Researcher: Which surface of the target does the binder cover?

Modeller: A mostly helical patch, with neighbouring loops, on a helix-turn-helix transcriptional regulator from Bifidobacteriaceae. All structures and binding effects here are computed, not measured.

Researcher: The target sequence is: MTTATISPKVAAQAESVSLQDIVTRNMKVAMTLRNVKQKDLANALGVDRSSISQKMTRRVAWSLEDIEKASDFFHVKPEALVAGHGFEPWTSGL

The starting binder, a nanobody, is: QLQLVESGGGLVQAGGSLRLSCTASGSTWWMGWFRQGPGKEREFVAYITIEHGRTYYADSVKGRFTISRDNAKNTLYLQMNSLKSEDTAVYYCAAIDKDDPNGDLVWGKGTRVTVSS

Structure prediction before any mutation:
């Protein structure tokens, strides 16, 4: 019998956000700050637009390659895209 | 669901000042100000990081605008000084809802700022 001491949904909302959630949020902020559309990010990552949509809705995970290419595209260090405290473009000269 | 309500917009003469406010109804991950001038695309103005309180500004407003946040009131501010006619725009507050991991940025309805010469 699985213990009922941990509620998956409530615990997730009360605990730290997953790294994939952090990356997704930072990607959305970076795109908004730079007025970048999903089609432009897709081209930069070498994937089709549906792949970007699936990553943005958490159906498909961001790969390390995605983070590297996106960091080059946004002219930021990769750590800016994984920063749990939020996107800080000052490392990029934003 | 998260709601953002801006206030403080109005008509002001060039060289004047205004203070914008944005109150969030819930927890946010990230907050910032954007603006859209007549016939222009929406552009970044300023944002503040949640954890460290660091501020970032568009070059066009640096030195004239100050962003700040009051965590107790869950409110974001934009102090706008030395206003110019090119600052005329609808100003939007934006945030990420901390409780919606799949959601897009949430936008306020905007508050209009008109700078007359």
């Amino acid at each position: 019998m699985t213990t009922a001491t941990i509620s998956p949904k409530v615990a997730a909302q009360a605990e730290s956000v997953s790294l994939q959630d952090i990356v997704t949020r930072n990607m959305k902020v970076a795109m908004t700050l730079r007025n970048v559309k999903q089609k432009d990010l897709a081209n930069a990552l070498g994937v089709d637009r549906s792949s970007i949509s699936q990553k943005m809705t958490r159906r498909v995970a961001w790969s390390l390659e995605d983070i590297e290419k996106a960091s080059d595209f946004f002219h930021v260090k990769p750590e800016a895209l994984v920063a749990g405290h939020g996107f800080e473009p000052w490392t990029s000269g934003l | 669901q998260l709601q953002l309500v801006e206030s403080g917009g109005g008509l002001v003469q060039a060289g004047g000042s205004l203070r914008l406010s944005c109150t969030a109804s819930g927890s946010t991950w990230w907050m910032g100000w954007f603006r859209q001038g007549p016939g222009k695309e929406r552009e970044f103005v300023a944002y503040i990081t949640i954890e460290h309180g660091r501020t970032y500004y568009a070059d066009s407003v640096k030195g004239r605008f100050t962003i700040s946040r009051d965590n107790a009131k869950n409110t974001l501010y934009l102090q706008m000084n030395s206003l110019k006619s090119e600052d005329t725009a609808v100003y939007y507050c934006a945030a990420i809802d901390k409780d919606d991991p799949n959601g897009d940025l949430v936008w306020g309805k905007g508050t209009r700022v008109t700078v007359s010469s």

Numbering is sequential along each chain, with no antibody scheme. How do the two meet?

Modeller: Binder Trp29, Trp30, Phe34, Phe44, Ile96, Leu105 and Trp107 line the target helix running through Arg25, Lys28, Val29, Thr32 and Leu33. Binder Tyr47, Arg54 and Tyr56 meet the target loop around Glu88. Each round makes substitutions in the parent sequence, the best binder design so far.

Researcher: Which ranks higher, Trp30Ile/His52Arg/Tyr56His/Leu105His or the starting sequence?

Modeller: The starting sequence is predicted to bind far more strongly. Its Trp30 rests on target Val29, Tyr56 on target Glu88 and Trp90, and Leu105 on target Lys28 and Thr32, while His52 only grazes Glu88. The variant cannot be placed reliably. Reduced hydrophobic packing is plausible, but no single substitution can be blamed.

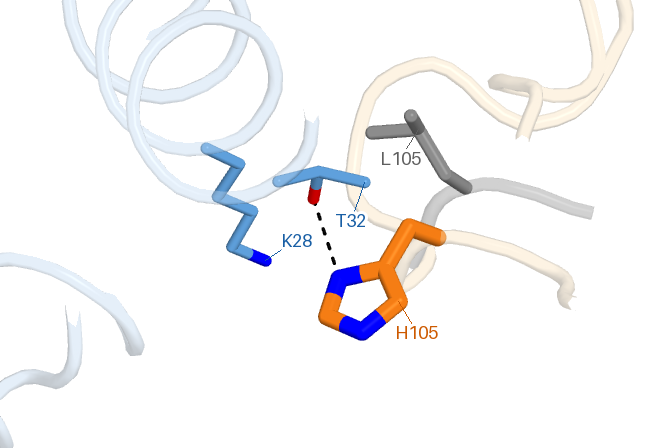
Leu105His beside target Lys28 and Thr32, with the old side chain gray, the new one orange and target residues blue. Here and below, any dashes link polar atoms that lie close in one sampled model; the discussion ignores those that don't recur across predictions.

Researcher: What does Tyr47Asn/Glu51Gln/Arg54Asp/Ile96Arg do to affinity?

Modeller: It sharply reduces predicted affinity, leaving no dependable pose. In the parent sequence, Tyr47 touches target Leu33 and Pro89, Glu51 meets target His85, Arg54 pairs with target Glu88, and Ile96 lies against target Arg25. The new Asp54 and Arg96 would each face a like charge, which may contribute.

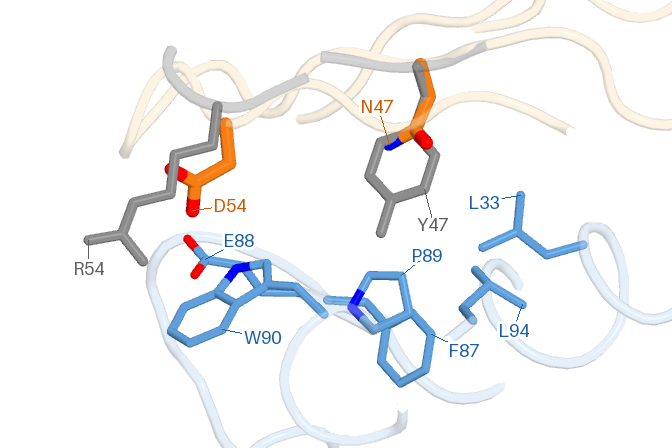
Tyr47Asn and Arg54Asp, overlaid on the parent pose, near target Leu33, Phe87, Glu88 and Pro89.

Researcher: Is Trp30Val/Tyr47Val/Tyr56Ile/Pro101Arg predicted to bind more strongly?

Modeller: No, it is predicted to bind far more weakly. Three rings that cover target Val29, Leu33 and Trp90 become smaller, branched side chains, and binder Pro101, which skims target Asp21 and Arg25, becomes long and charged. Lost packing is a reasonable guess, though the new contacts are uncertain.

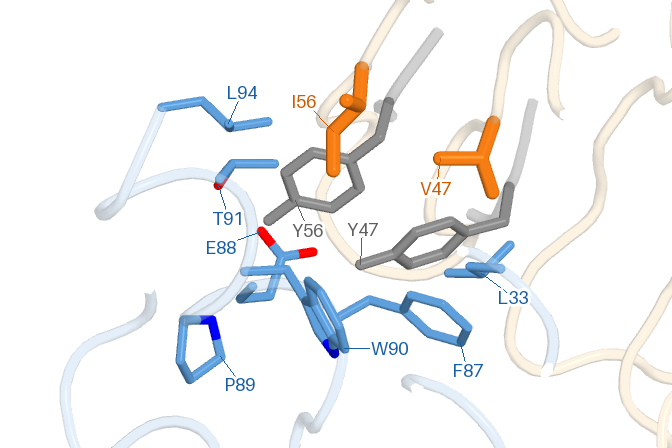
Tyr56Ile and Tyr47Val near target Leu33, Glu88, Pro89 and Trp90.

Researcher: Rank Thr49His/Arg54Leu/Ile96Leu/Asp104Thr against the parent sequence.

Modeller: The parent sequence is modelled as much stronger. The variant gives up the charges behind two salt bridges, binder Arg54 to target Glu88 and binder Asp104 to target Lys28. It also reshapes positions 49 and 96, which touch target Glu88 and Arg25. With no trustworthy structure, these effects remain tangled.

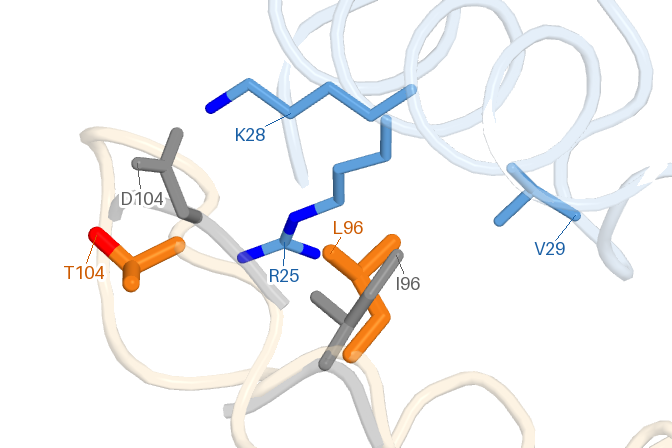
Ile96Leu and Asp104Thr, overlaid on the parent pose, with target Arg25, Lys28 and Val29.

Researcher: How does Tyr47Ile alone affect affinity?

Modeller: Predicted affinity falls steeply. Binder Tyr47 lies against target Leu33 and Pro89 and hydrogen-bonds to the backbone of target Phe87. Isoleucine has neither the ring nor the hydroxyl, and the variant finds no convincing placement. Hydrophobicity alone seems insufficient here, perhaps because a flat ring fits better.

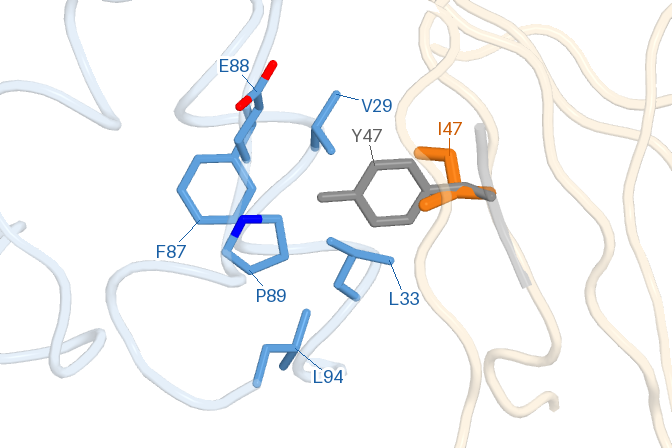
Tyr47Ile, overlaid on the parent pose, among target Leu33, Phe87 and Pro89.

Researcher: Is His52Asn/Tyr56Phe/Leu105Tyr expected to bind more tightly?

Modeller: No, it is expected to bind more weakly, and its pose is uncertain. Binder His52 has little contact to lose, and Phe56 keeps a ring where tyrosine meets target Glu88 and Trp90. Tyr105 may be too bulky for leucine's place against target Lys28 and Thr32, but this round does not isolate it.

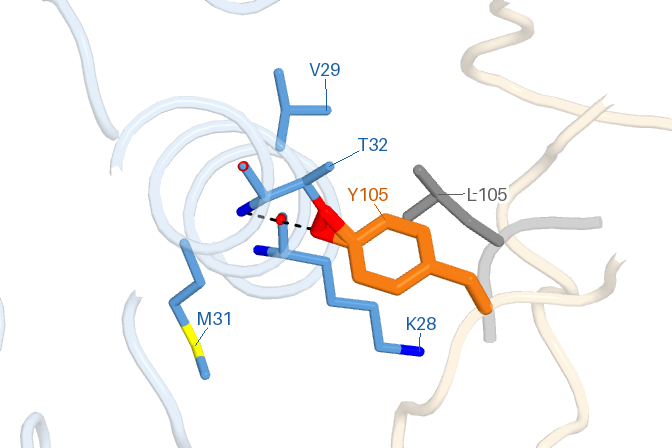
Leu105Tyr beside target Lys28, Val29, Met31 and Thr32.

Researcher: Which binds more strongly, Trp30Leu/Tyr47Trp/His52Arg or the parent sequence?

Modeller: The parent sequence, by a wide predicted margin. The side chain over target Val29 shrinks, the one over target Leu33 grows, and a marginal contact with target Glu88 passes to arginine. Poor shape matching could be responsible, although no reliable geometry is available to show it.

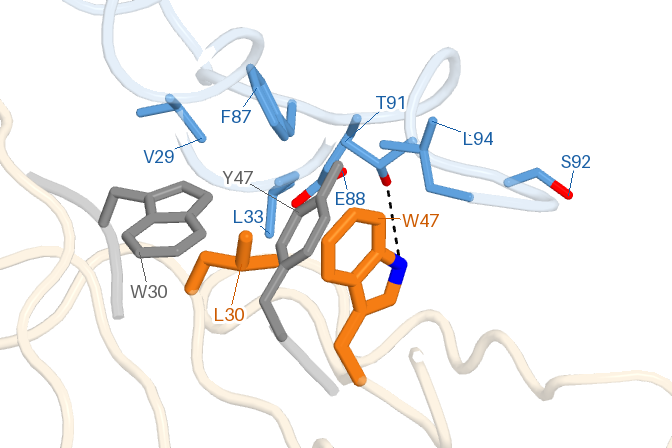
Tyr47Trp and Trp30Leu near target Val29, Leu33 and Phe87.

Researcher: What does Lys98Tyr do to affinity?

Modeller: It raises predicted affinity greatly, and this variant becomes the parent sequence. Both residues hydrogen-bond to target Arg25 through their backbone, so the contacts do not explain the gain. Possibly it helps to replace a positive charge near that arginine with a neutral ring.

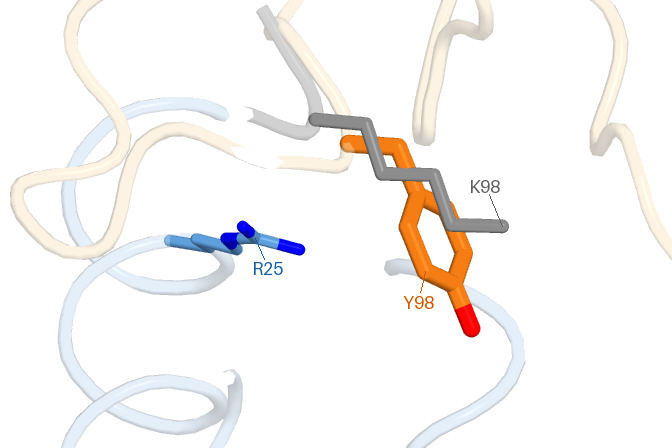
Lys98Tyr beside target Arg25.

Researcher: Does Arg54Glu/Asp99Glu/Asn102Leu bind more strongly than that?

Modeller: No, its computed binding is far weaker. Binder position 54 loses its salt bridge to target Glu88, and glutamate might be repelled there. Position 99 loses a faint contact with target Arg25, while Leu102 keeps the backbone bond to target Lys28 and touches target Arg58. Elsewhere, binder Gly103 gains a bond to Lys28, but links to target Gly84, His85 and Arg25 disappear.

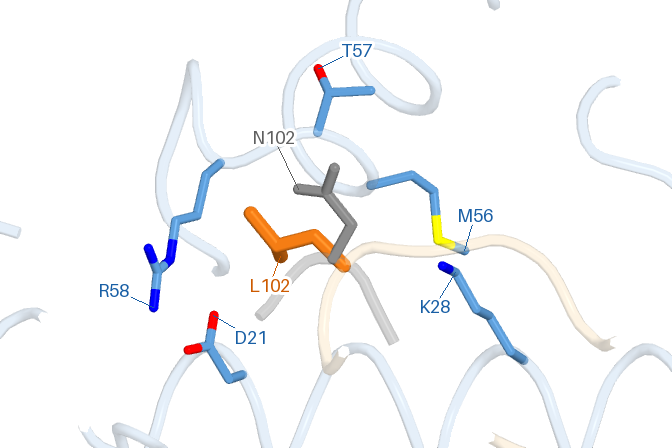
Asn102Leu near target Asp21, Lys28 and Arg58.

Researcher: How does Asp100Gln/Pro101Asp/Leu105Ser rank against the parent sequence?

Modeller: The parent sequence is predicted to be stronger. Binder position 100 loses its backbone bond to target Arg25, and 101 trades packing on target Arg58 for a backbone bond to target Lys28. Ser105 reaches target Thr32 but no longer Lys28. The binder shifts, gaining helix contacts through Trp29 and Trp30 while losing others at target Arg25, Gly84 and His85, apparently a poor exchange.

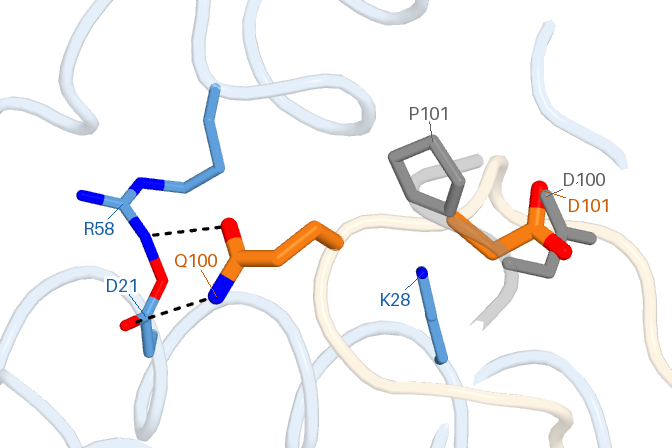
Pro101Asp and Asp100Gln, with the earlier binder overlaid on the new pose, near target Asp21, Lys28 and Arg58.

Researcher: What happens to affinity with Tyr47Phe/Arg54Ser/Tyr56Trp/Asp99Tyr?

Modeller: Predicted affinity rises, and all four substitutions enter the parent sequence. Binder Phe47 stays on target Leu33 without the bond to target Phe87, and Ser54 gives up the salt bridge, so neither polar link looks essential. Trp56 covers target Pro89 and Trp90 instead of Glu88 and Trp90, while Tyr99, like aspartate, only brushes target Arg25. The broader ring at 56 may help, but the credit belongs to the set.

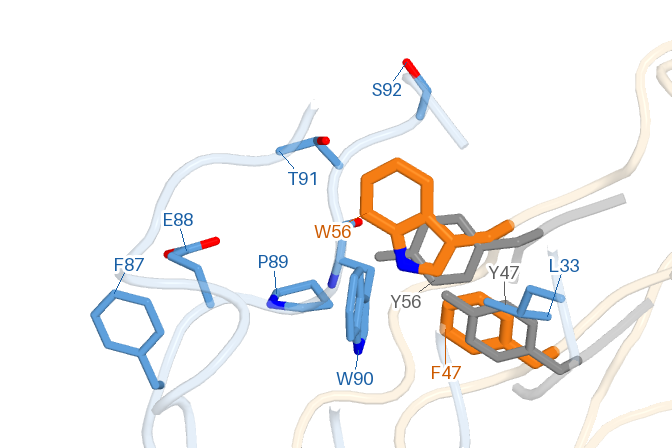
Tyr56Trp and Tyr47Phe with target Leu33, Phe87, Pro89 and Trp90.

Researcher: Is Trp29Glu/Ser54Arg/Tyr98Gln predicted to bind more strongly?

Modeller: No, predicted binding is much weaker, with no well-defined pose. Binder Trp29 normally lies against target Arg25, and Tyr98 bonds to it through the backbone. Removing both rings near that arginine probably outweighs anything regained by restoring Arg54 in place of a serine with no steady contact.

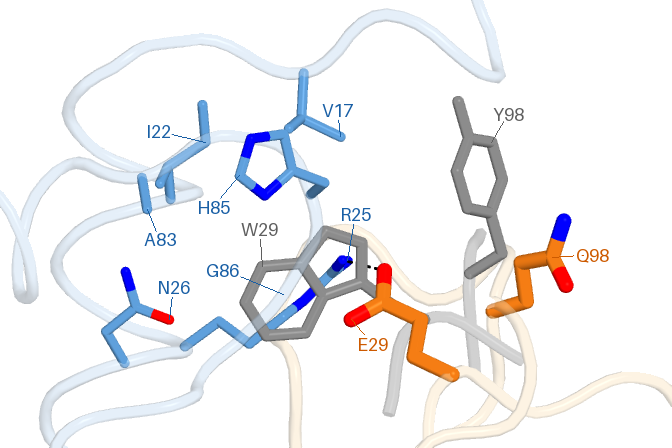
Trp29Glu and Tyr98Gln near target Val17, Ile22 and Arg25.

Researcher: Rank Ile96Met against the parent sequence.

Modeller: The parent sequence has far stronger modelled binding. Methionine keeps the contact with target Arg25 and adds target Val29, and binder Ser54 gains a hydrogen bond to target Glu88. However, binder Pro101 loses its backbone bond to target Arg58, and Leu105 leaves target Lys28. Isoleucine's particular shape may support that binder loop, though these changes hardly explain so large a drop.

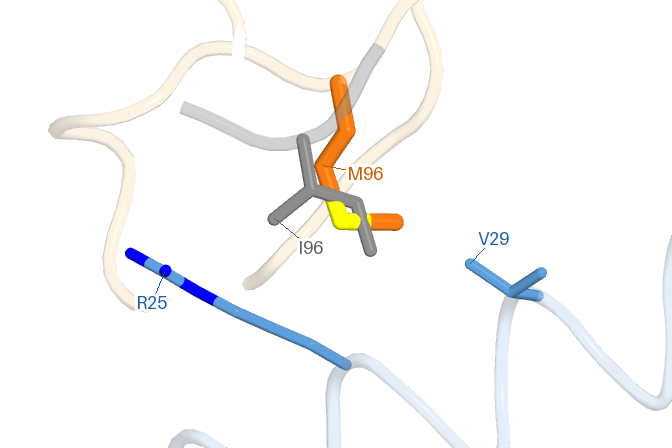
Ile96Met beside target Arg25 and Val29.

Researcher: What does Thr49Tyr do to affinity?

Modeller: It leaves predicted affinity about the same, so the parent sequence stays. Binder Thr49 has no steady contact at this stage, whereas tyrosine hydrogen-bonds to target Asn26 and rests on target Gly84. Binder Trp56 also reaches target Leu94. Why these extra contacts bring no clear benefit is not evident.

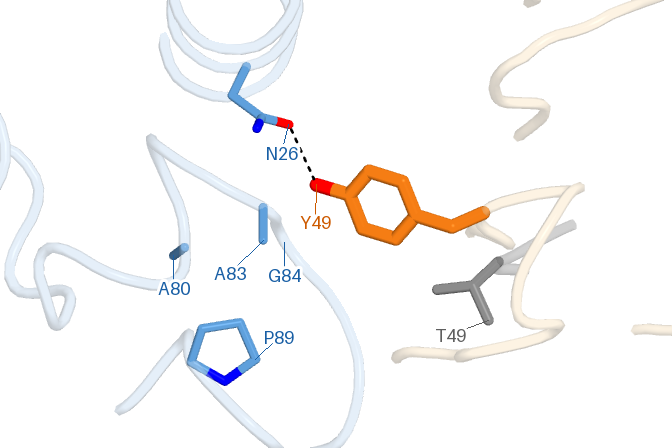
Thr49Tyr near target Asn26, Gly84 and Pro89.

Researcher: Is Trp29His/Pro101Tyr/Asp104Tyr expected to bind more tightly?

Modeller: No, it is expected to bind far more weakly. The substitutions shrink the ring on target Arg25, replace the rigid proline at target Arg58, and remove the charge paired with target Lys28. Any of these could matter, and the variant's placement is too uncertain to say which.

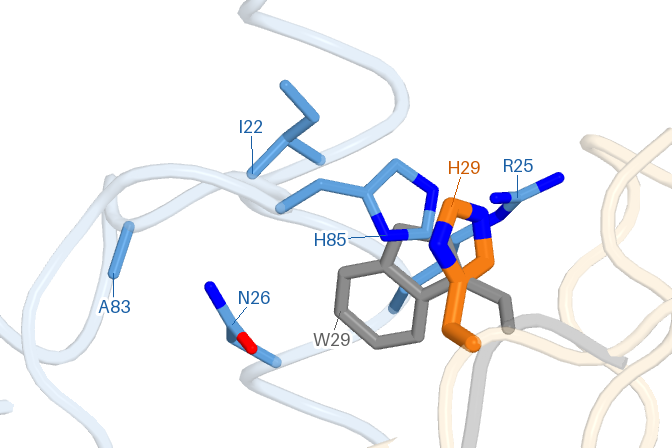
Trp29His, overlaid on the parent pose, near target Ile22, Arg25 and His85.

Researcher: Which is stronger, Phe47Tyr/Asn102Asp/Asp104Ser or the parent sequence?

Modeller: The prediction heavily favors the parent sequence. Binder Tyr47 regains its bond to the target Phe87 backbone and adds packing, and Asp102 keeps the backbone bond to target Lys28. Ser104, however, offers that lysine only a hydrogen bond in place of a salt bridge, and binder Pro101 loses its bond to target Arg58. The missing charge pair is a likely contributor, though it is not isolated.

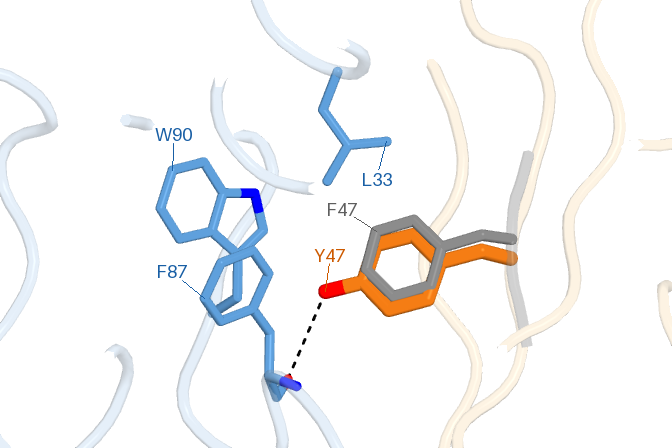
Phe47Tyr with target Leu33, Phe87 and Trp90.

Researcher: How does Phe47Tyr/Thr49Tyr/Trp56Asp affect affinity?

Modeller: It raises predicted affinity, and all three substitutions are kept. Binder Tyr47 stays on target Leu33, and Tyr49 again engages target Asn26 and Gly84, while Asp56 gives up the packing on target Pro89 and Trp90. Binder Trp29 now reaches target Ile22, and Tyr98 reaches target Val17. Since Thr49Tyr alone makes little difference, the combination may let the binder settle more closely at that end of the site.

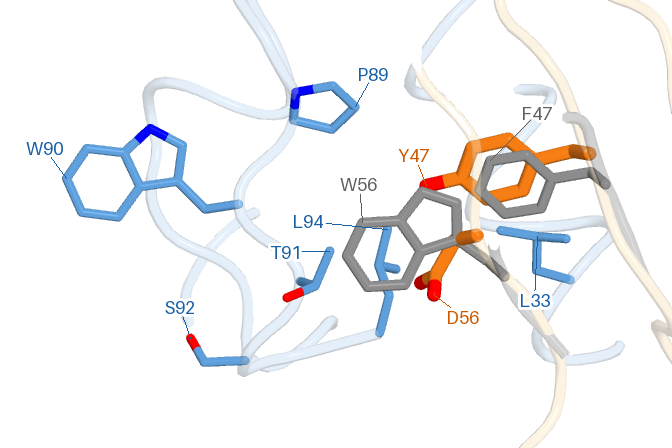
Phe47Tyr and Trp56Asp near target Leu33, Pro89 and Trp90.

Researcher: Which design is best overall?

Modeller: That last variant, which is predicted to bind far more strongly than the start. Its net substitutions are Thr49Tyr/Arg54Ser/Tyr56Asp/Lys98Tyr/Asp99Tyr, and its sequence is: QLQLVESGGGLVQAGGSLRLSCTASGSTWWMGWFRQGPGKEREFVAYIYIEHGSTDYADSVKGRFTISRDNAKNTLYLQMNSLKSEDTAVYYCAAIDYYDPNGDLVWGKGTRVTVSS

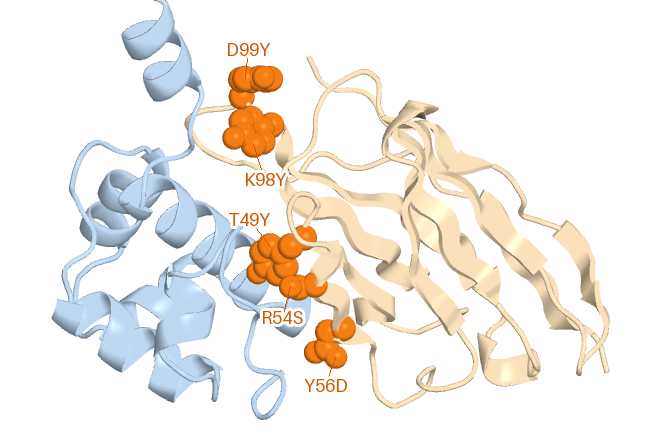
The whole final complex, with the target pale blue, the binder pale orange and side chains that differ from the start as orange spheres.

Researcher: So what does this target want from a binder?

Modeller: The predictions favor closely fitted, largely aromatic cover for its helix. Around target Arg25, that means binder Trp29, Ile96 and Tyr98, with single substitutions supporting the last two. Over target Leu33, they favor tyrosine or phenylalanine at binder position 47. Binder Trp30, Phe34, Phe44, Leu105 and Trp107 complete the hydrophobic face. Grouped substitutions also suggest keeping the negative Asp104 against target Lys28 and Pro101 against target Arg58.

Contacts with the target loop from Glu88 to Trp90 look more negotiable: in suitable combinations, binder positions 54 and 56 accept small polar residues, with Tyr49 reaching target Asn26. The predictions disfavor isoleucine at 47, methionine at 96, and combinations that remove the tryptophans at 29 or 30, the leucine at 105 or the charge at 104. Added contacts alone do not ensure stronger predicted binding.